Side-chain changes in a minibinder against a Pseudomonadota lipoprotein

The target was a lipoprotein from Pseudomonadota, or possibly one domain of it: MLKHGLAVLFASVALAAHAQSPAPAAVAWEIQVVRDGQTIDTFQQQTTVGQTRTDTHRYPSAVPVGCGNAARVVPTERSRAVTVAPLAVDTAAGTVSLALDVQETLDDESARQSDPCMPASPRQIVASHPGLSVGADAWTDWTLVEQHPHLVYRVRAHVAKD

The starting design was an 84-residue minibinder: NNLHKKARVRLRVGDEEKNYDLDIRADKIIVKVEPDVKVENGEQLEAIMFAVVGYIKQAYGIDFKVLKAVFNSLTMIITAEVKA

Predicted complex (target, then binder):
């Protein structure tokens, strides 16, 4: 409980009146993962400025193996993780600055294009954006891979009401 | 200014020493890693990125501000600009 309550409270009130910051804003953010023009995943959370949130999605994947009479599809599990840290709110601009880290494994079928007997190889994607400025309504695109596949993370965010 | 430098360098990142191929341009650094280099998360990505940016500053006197980085397969692309 407040063992320094009254004395600390008086000092805190005087100091707070001159240097008090508002309570850290809560930011509602949304990320759409777009692969070759199709949304394949969505992350939505609320995170306070100064805090960090990591969300991990696991999803089934079907990996083609072999060709001809030996052709098979091997079920597997892949994961995608996003780490979001709201850094600042610009109330005048209506924007939020986010630090973003992304990690995922994509199945890479490029070897199968030239030799259908080659297995699909997993490809690790790791990306970091230390300060992406995003708004509430329009999506801000962050292209991670230009082609094969075209992989885009679309981001928007706004300050959440209490 | 038409900055375009290529180098193959050996850098210690953590407790491992590996070769990195650098293609240094005015607006980005393209880094190719050896096949056994693991980049599975942001901490590992940043360790390589800071080692590369630090090497470039020491070796060439070029001070980059990193804007973002993406690792895909064996290639890291560091989007950056030269500080004034």
């Amino acid at each position: 409980m407040l063992k320094h309550g009254l004395a600390v409270l008086f000092a805190s009130v005087a100091l707070a009146a001159h240097a008090q910051s508002p309570a850290p804003a809560a930011v509602a953010w949304e990320i759409q993962v777009v692969r070759d023009g199709q949304t394949i995943d969505t992350f939505q959370q609320q995170t306070t400025v100064g805090q960090t949130r990591t969300d991990t999605h696991r999803y089934p994947s079907a990996v083609p193996v072999g060709c001809g009479n030996a052709a098979r599809v091997v079920p597997t599990e892949r994961s995608r993780a996003v780490t979001v840290a709201p850094l600042a709110v610009d109330t005048a601009a209506g924007t939020v600055s986010l630090a973003l880290d992304v990690q995922e494994t994509l199945d890479d079928e490029s070897a199968r294009q030239s030799d259908p007997c080659m297995p699909a190889s997993p490809r690790q994607i790791v990306a970091s954006h230390p300060g992406l400025s995003v708004g509430a309504d329009a999506w801000t695109d962050w292209t991670l891979v230009e082609q094969h596949p075209h992989l885009v993370y679309r981001v928007r965010a706004h300050v959440a009401k209490d | 200014n038409n900055l375009h430098k290529k180098a193959r360098v050996r850098l210690r990142v953590g407790d491992e020493e590996k070769n990195y191929d650098l293609d240094i341009r005015a607006d980005k650094i393209i880094v190719k890693v050896e096949p056994d280099v693991k980049v599975e998360n942001g901490e590992q990505l940043e360790a390589i990125m800071f080692a590369v940016v630090g090497y470039i500053k020491q070796a060439y006197g070029i001070d980059f501000k990193v804007l973002k980085a993406v690792f895909n397969s064996l290639t890291m692309i560091i989007t950056a600009e030269v500080k004034a």

Every structure and effect described here was predicted by computation, and none was measured.

Step 1, A69I, decreased predicted affinity relative to the starting design. A69, in the binder's fourth strand, had formed a backbone hydrogen bond with target S128. The isoleucine variant could not be placed reliably on the target, so crowding of the paired strands was only a possible explanation.

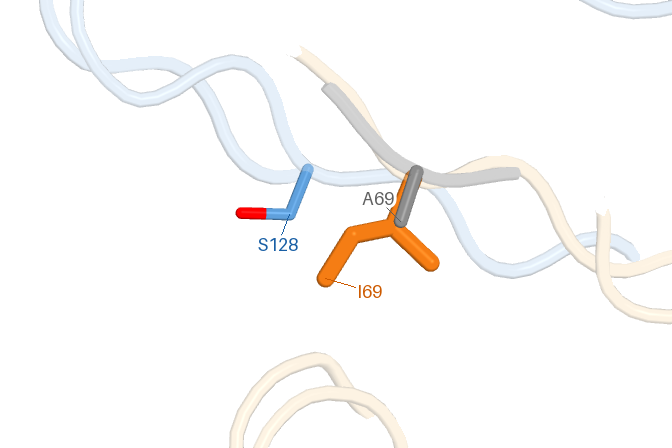
A69I overlaid on the earlier pose near target S128, with the old side chain in gray, the new one in orange and target residues in blue. Here and below, any dashes link polar atoms that lie close in one sampled model; a bond that most other predictions lack is treated as absent in the text.

In step 2, L45F was predicted to bind far worse than the starting design. L45, in the binder's first helix, had rested against target V126 and A127. Phenylalanine may have been too bulky for that spot, though the variant gave no dependable pose in which to check.

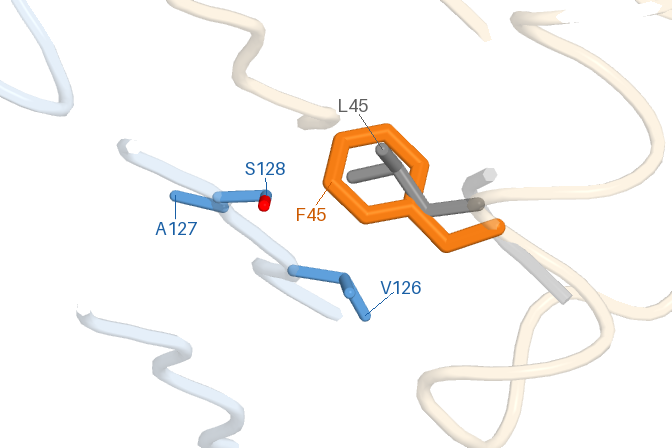
L45F overlaid on the earlier pose, with target V126, A127 and S128.

With N72H in step 3, predicted affinity decreased, and the starting design remained the running best. From the binder's fourth strand, N72 had hydrogen-bonded to target R123 and lain against both R123 and I125. The histidine variant's placement was uncertain, but a larger ring might not reproduce the amide's fit beside the arginine.

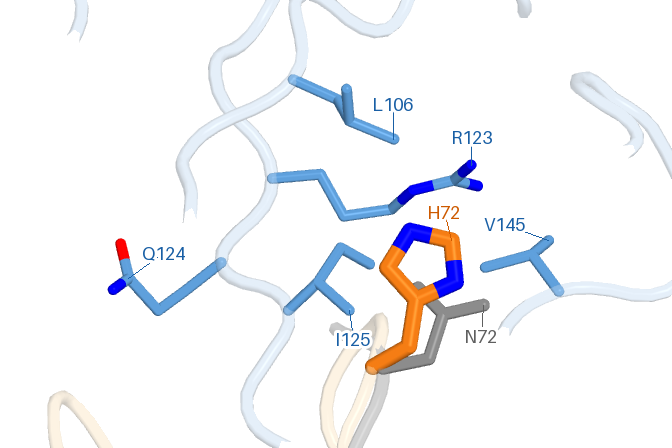
N72H overlaid on the earlier pose, with target R123, Q124, I125 and their neighbors.

Step 4, E46R, brought a large increase in predicted affinity and became the running best. E46, in the binder's first helix, had held a negative charge close to the likewise negative target D101. Arginine instead formed a salt bridge with D101 and a hydrogen bond to target S128, while binder K68 gained contact with target W142. Turning a repulsion into an attraction probably accounted for the size of the gain.

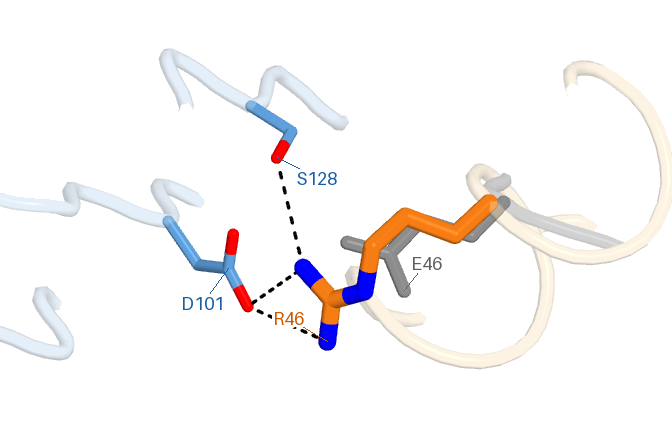
E46R with target D101 and S128.

F71S, in step 5, was predicted to bind far worse than the running best and was dropped. F71, in the binder's fourth strand, had met target V126 through both a backbone hydrogen bond and packing. Serine kept only the hydrogen bond, and binder N72 also lost contact with target I125. The small side chain may have left this stretch of strand less well seated.

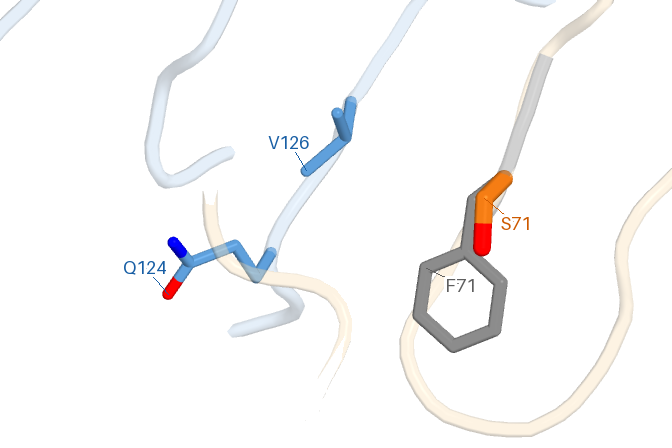
F71S with target Q124 and V126.

Step 6 introduced A69K, and predicted affinity decreased sharply. Where the binder's alanine had paired with the backbone of target S128, lysine made no consistent contact, and the binder took up a different pose. As with isoleucine, a substantially larger side chain seemed hard to accommodate in the strand pairing.

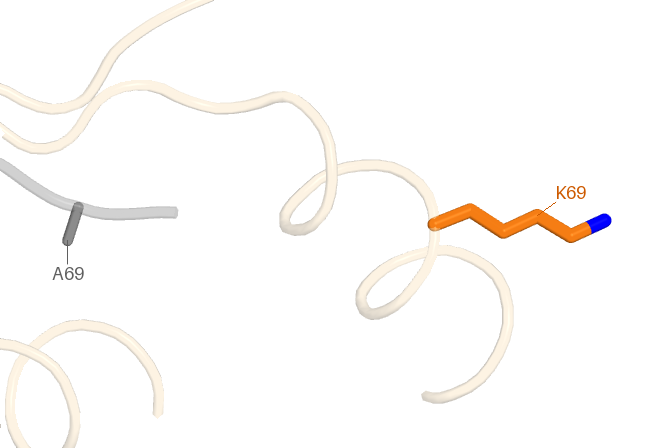
A69K, with the earlier binder overlaid on the variant's pose and no target residue near enough to draw.

After G42P in step 7, the design was predicted to bind better, and the change was carried forward with E46R. G42, in the binder's first helix, had only grazed target D101, Q103 and V126, whereas proline packed against D101 and V126. Its ring supplied nonpolar surface that glycine lacked, and its restricted backbone may also have steadied this part of the helix.

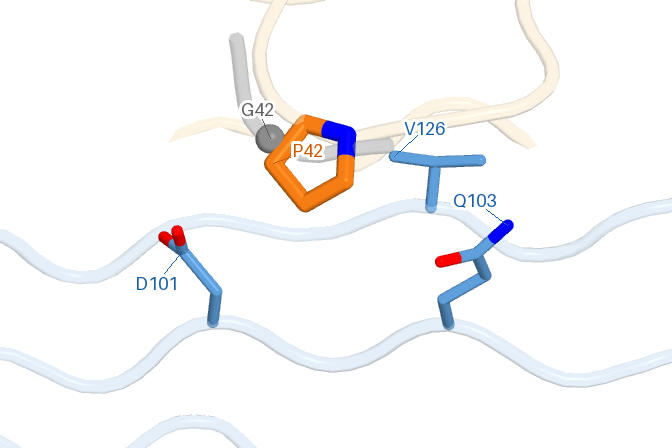
G42P with target D101, Q103 and V126.

Step 8, V70W, greatly decreased predicted affinity. V70, in the binder's fourth strand, had nestled against target A127 and L144. Tryptophan lay against target R123 instead, with the binder in another pose. The likely reading was that a nonpolar site suited to valine had no room for an indole ring.

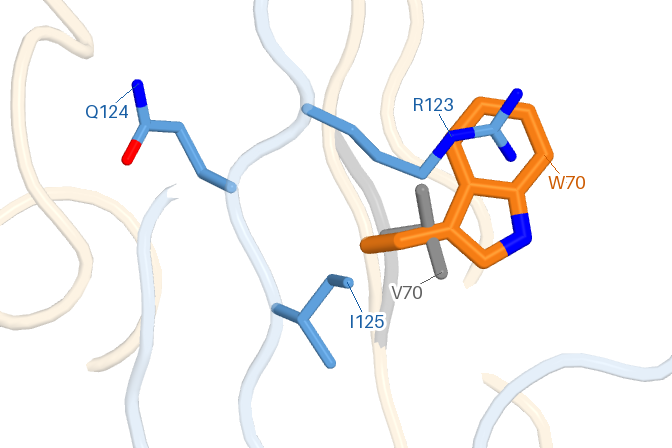
V70W, with the earlier binder overlaid on the variant's pose beside target R123, Q124 and I125.

N72D, in step 9, increased predicted affinity and joined E46R and G42P in the running best. The binder's hydrogen bond to target R123 became a salt bridge, and contact with target I125 was kept. Aspartate has nearly the shape of asparagine, so it probably added a complementary charge without disturbing the fit. Binder R46 lost its hydrogen bond to target S128, which suggested that this bond was dispensable.

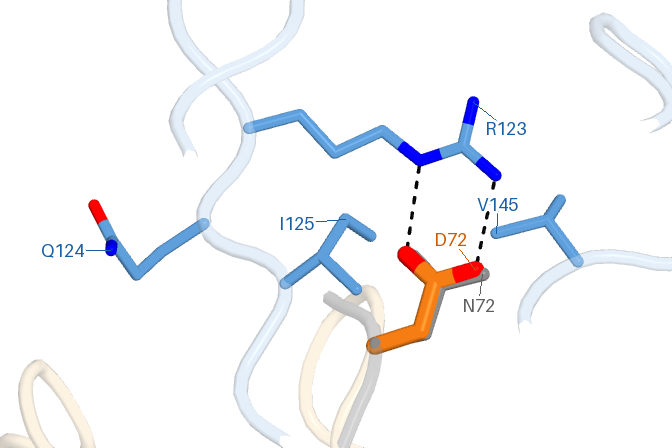
N72D with target R123, Q124, I125 and V145.

Step 10, E40D, left predicted affinity about the same and was not kept. E40, in a binder loop, had made backbone hydrogen bonds with target Q103 and Q124. Aspartate retained the bond to Q103 but not to Q124, and binder R46 regained its bond to target S128. These small shifts may have offset each other or simply mattered little.

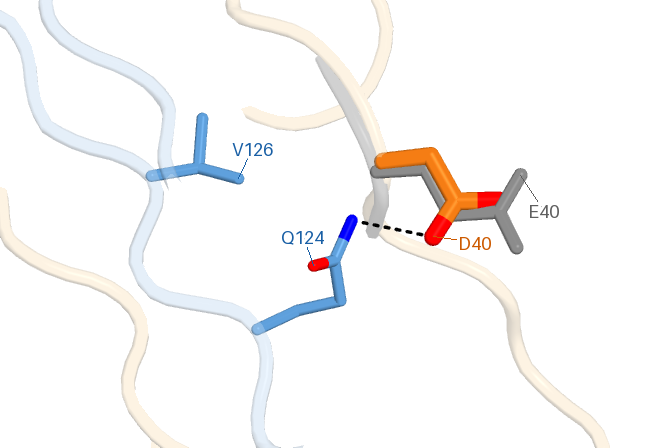
E40D with target Q124 and V126.

In step 11, F71R produced a large decrease in predicted affinity. In the running best, binder F71 held target V126 only through its backbone hydrogen bond. Arginine kept that bond and added packing on V126, while binder R46 and S73 gained hydrogen bonds to target S128 and Q124, respectively. Against this, binder V39 lost contact with V126. A long, charged side chain may have disturbed the nonpolar packing there, but the contacts did not clearly explain so large a loss.

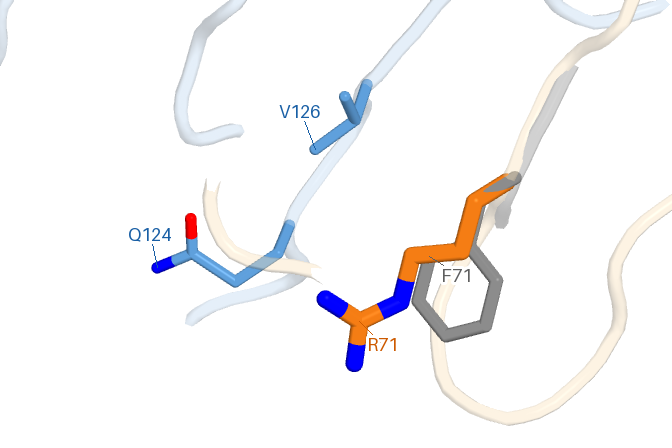
F71R with target Q124 and V126.

The F71N variant of step 12 was predicted to bind about as well as the running best, which stayed in place. Asparagine preserved the backbone bond with target V126, and binder S73 gained one with target Q124. An aromatic ring was therefore not required, at least in this design. Why asparagine was tolerated when serine was not remained unclear, although serine had been tried before G42P and N72D were present.

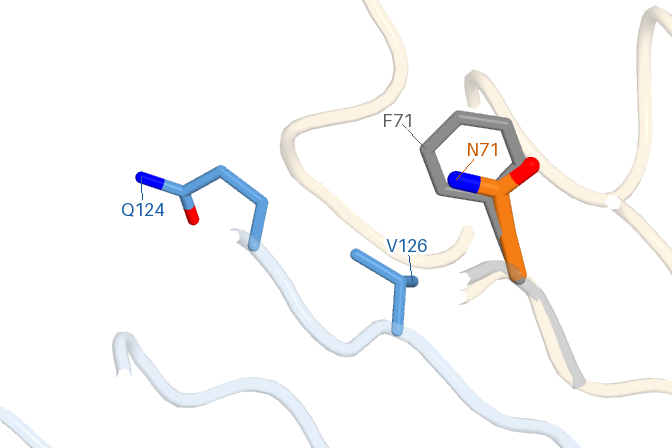
F71N with target Q124 and V126.

Step 13, V66I, made no appreciable difference to predicted affinity and was set aside. Valine and isoleucine alike, at this position in the binder's fourth strand, only brushed target P130. At the rim of the interface, the extra carbon apparently found little to engage.

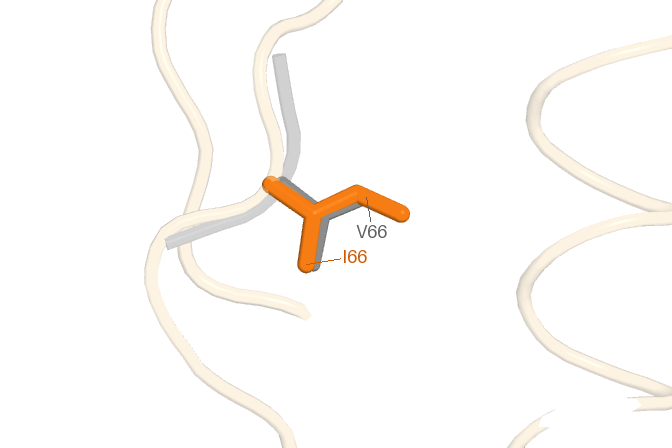
V66I, with no target residue near enough to draw.

With E40V in step 14, predicted affinity was essentially unchanged, and the running best kept its glutamate. Valine maintained the binder loop's backbone hydrogen bond with target Q103 and traded the bond with target Q124 for packing against it. Together with E40D, this suggested that neither charge nor side-chain length counted for much here.

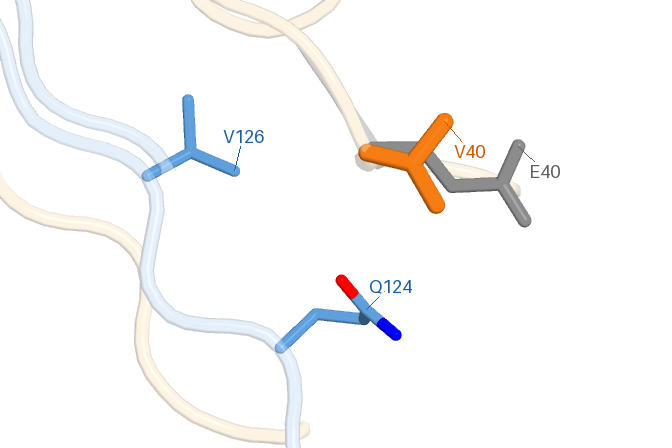
E40V with target Q124 and V126.

Step 15 applied L45F to the current running best, and the variant was predicted to bind far worse. Phenylalanine kept leucine's contacts with target V126 and A127 and also reached S128, but binder V39 and P42 both came away from V126. The ring seemed to gain its own contact at the expense of its neighbors, consistent with the crowding suspected in step 2.

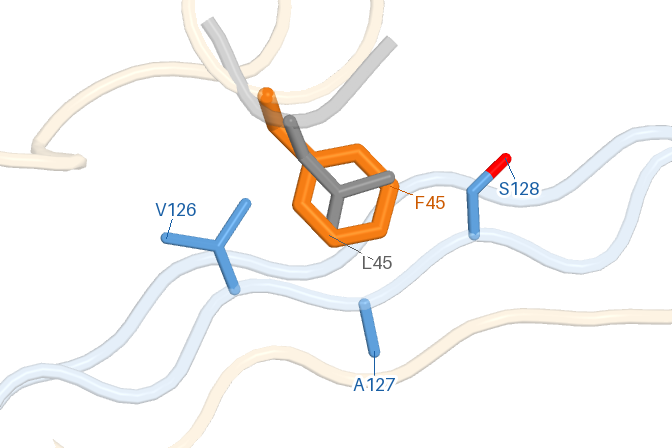
L45F with target V126, A127 and S128.

In step 16, A69T left predicted affinity roughly level and was not adopted. Threonine kept the backbone bond with target S128. Binder L45 and F71 picked up packing on target S128 and V126, respectively, and binder S73 formed a backbone bond with target Q124, all without evident benefit. Set beside isoleucine and lysine, threonine suggested that the position allowed only a modest increase in size.

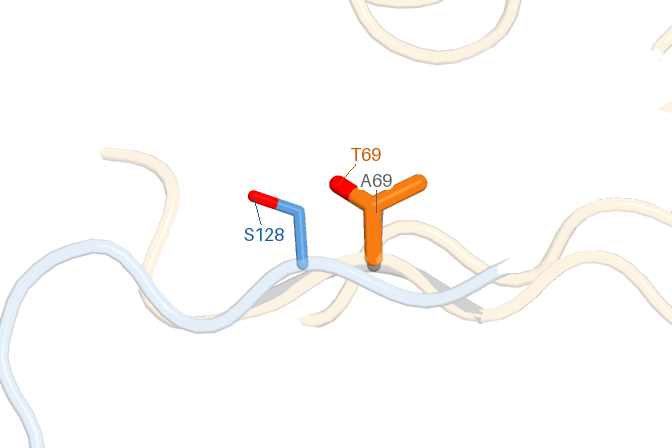
A69T with target S128.

The best design overall carried G42P, E46R and N72D. It was predicted to bind far better than the starting design, and its interface was modelled with confidence.

Its sequence was: NNLHKKARVRLRVGDEEKNYDLDIRADKIIVKVEPDVKVENPEQLRAIMFAVVGYIKQAYGIDFKVLKAVFDSLTMIITAEVKA

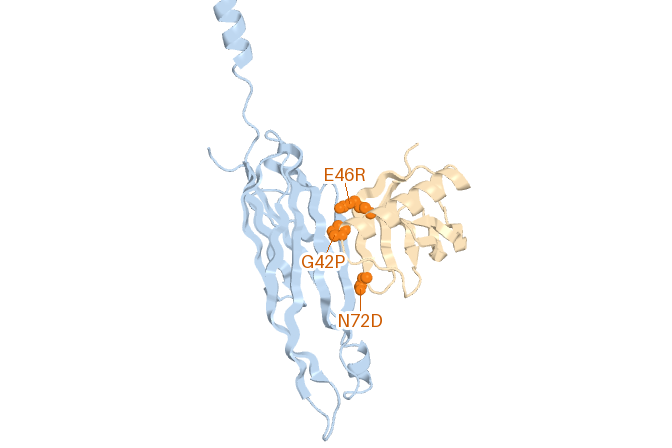
The final complex, with the target in pale blue, the binder in pale orange and the side chains of G42P, E46R and N72D as orange spheres.

Taken together, the predictions favored a binder that paired its fourth strand with the target strand spanning R123 to H129, through backbone bonds from binder positions 69 and 71 to target S128 and V126. They also favored complementary charges around that pairing, above all arginine at binder position 46 facing target D101, and then aspartate at 72 facing target R123. The preferred nonpolar side chains were moderate in size: proline at binder position 42 and leucine at 45, gathered with binder V39 around target V126, and valine at 70 against target A127 and L144.

On the binder, position 69 did best with a small residue such as alanine or threonine, and 71 accepted phenylalanine or asparagine, while 40 and 66 were indifferent to the changes tried. The predictions disfavored glutamate at 46, aromatic bulk at 45 or 70, isoleucine or lysine at 69, serine or arginine at 71, and histidine at 72. Added contacts did not increase predicted affinity when the existing packing around target V126 was lost in exchange.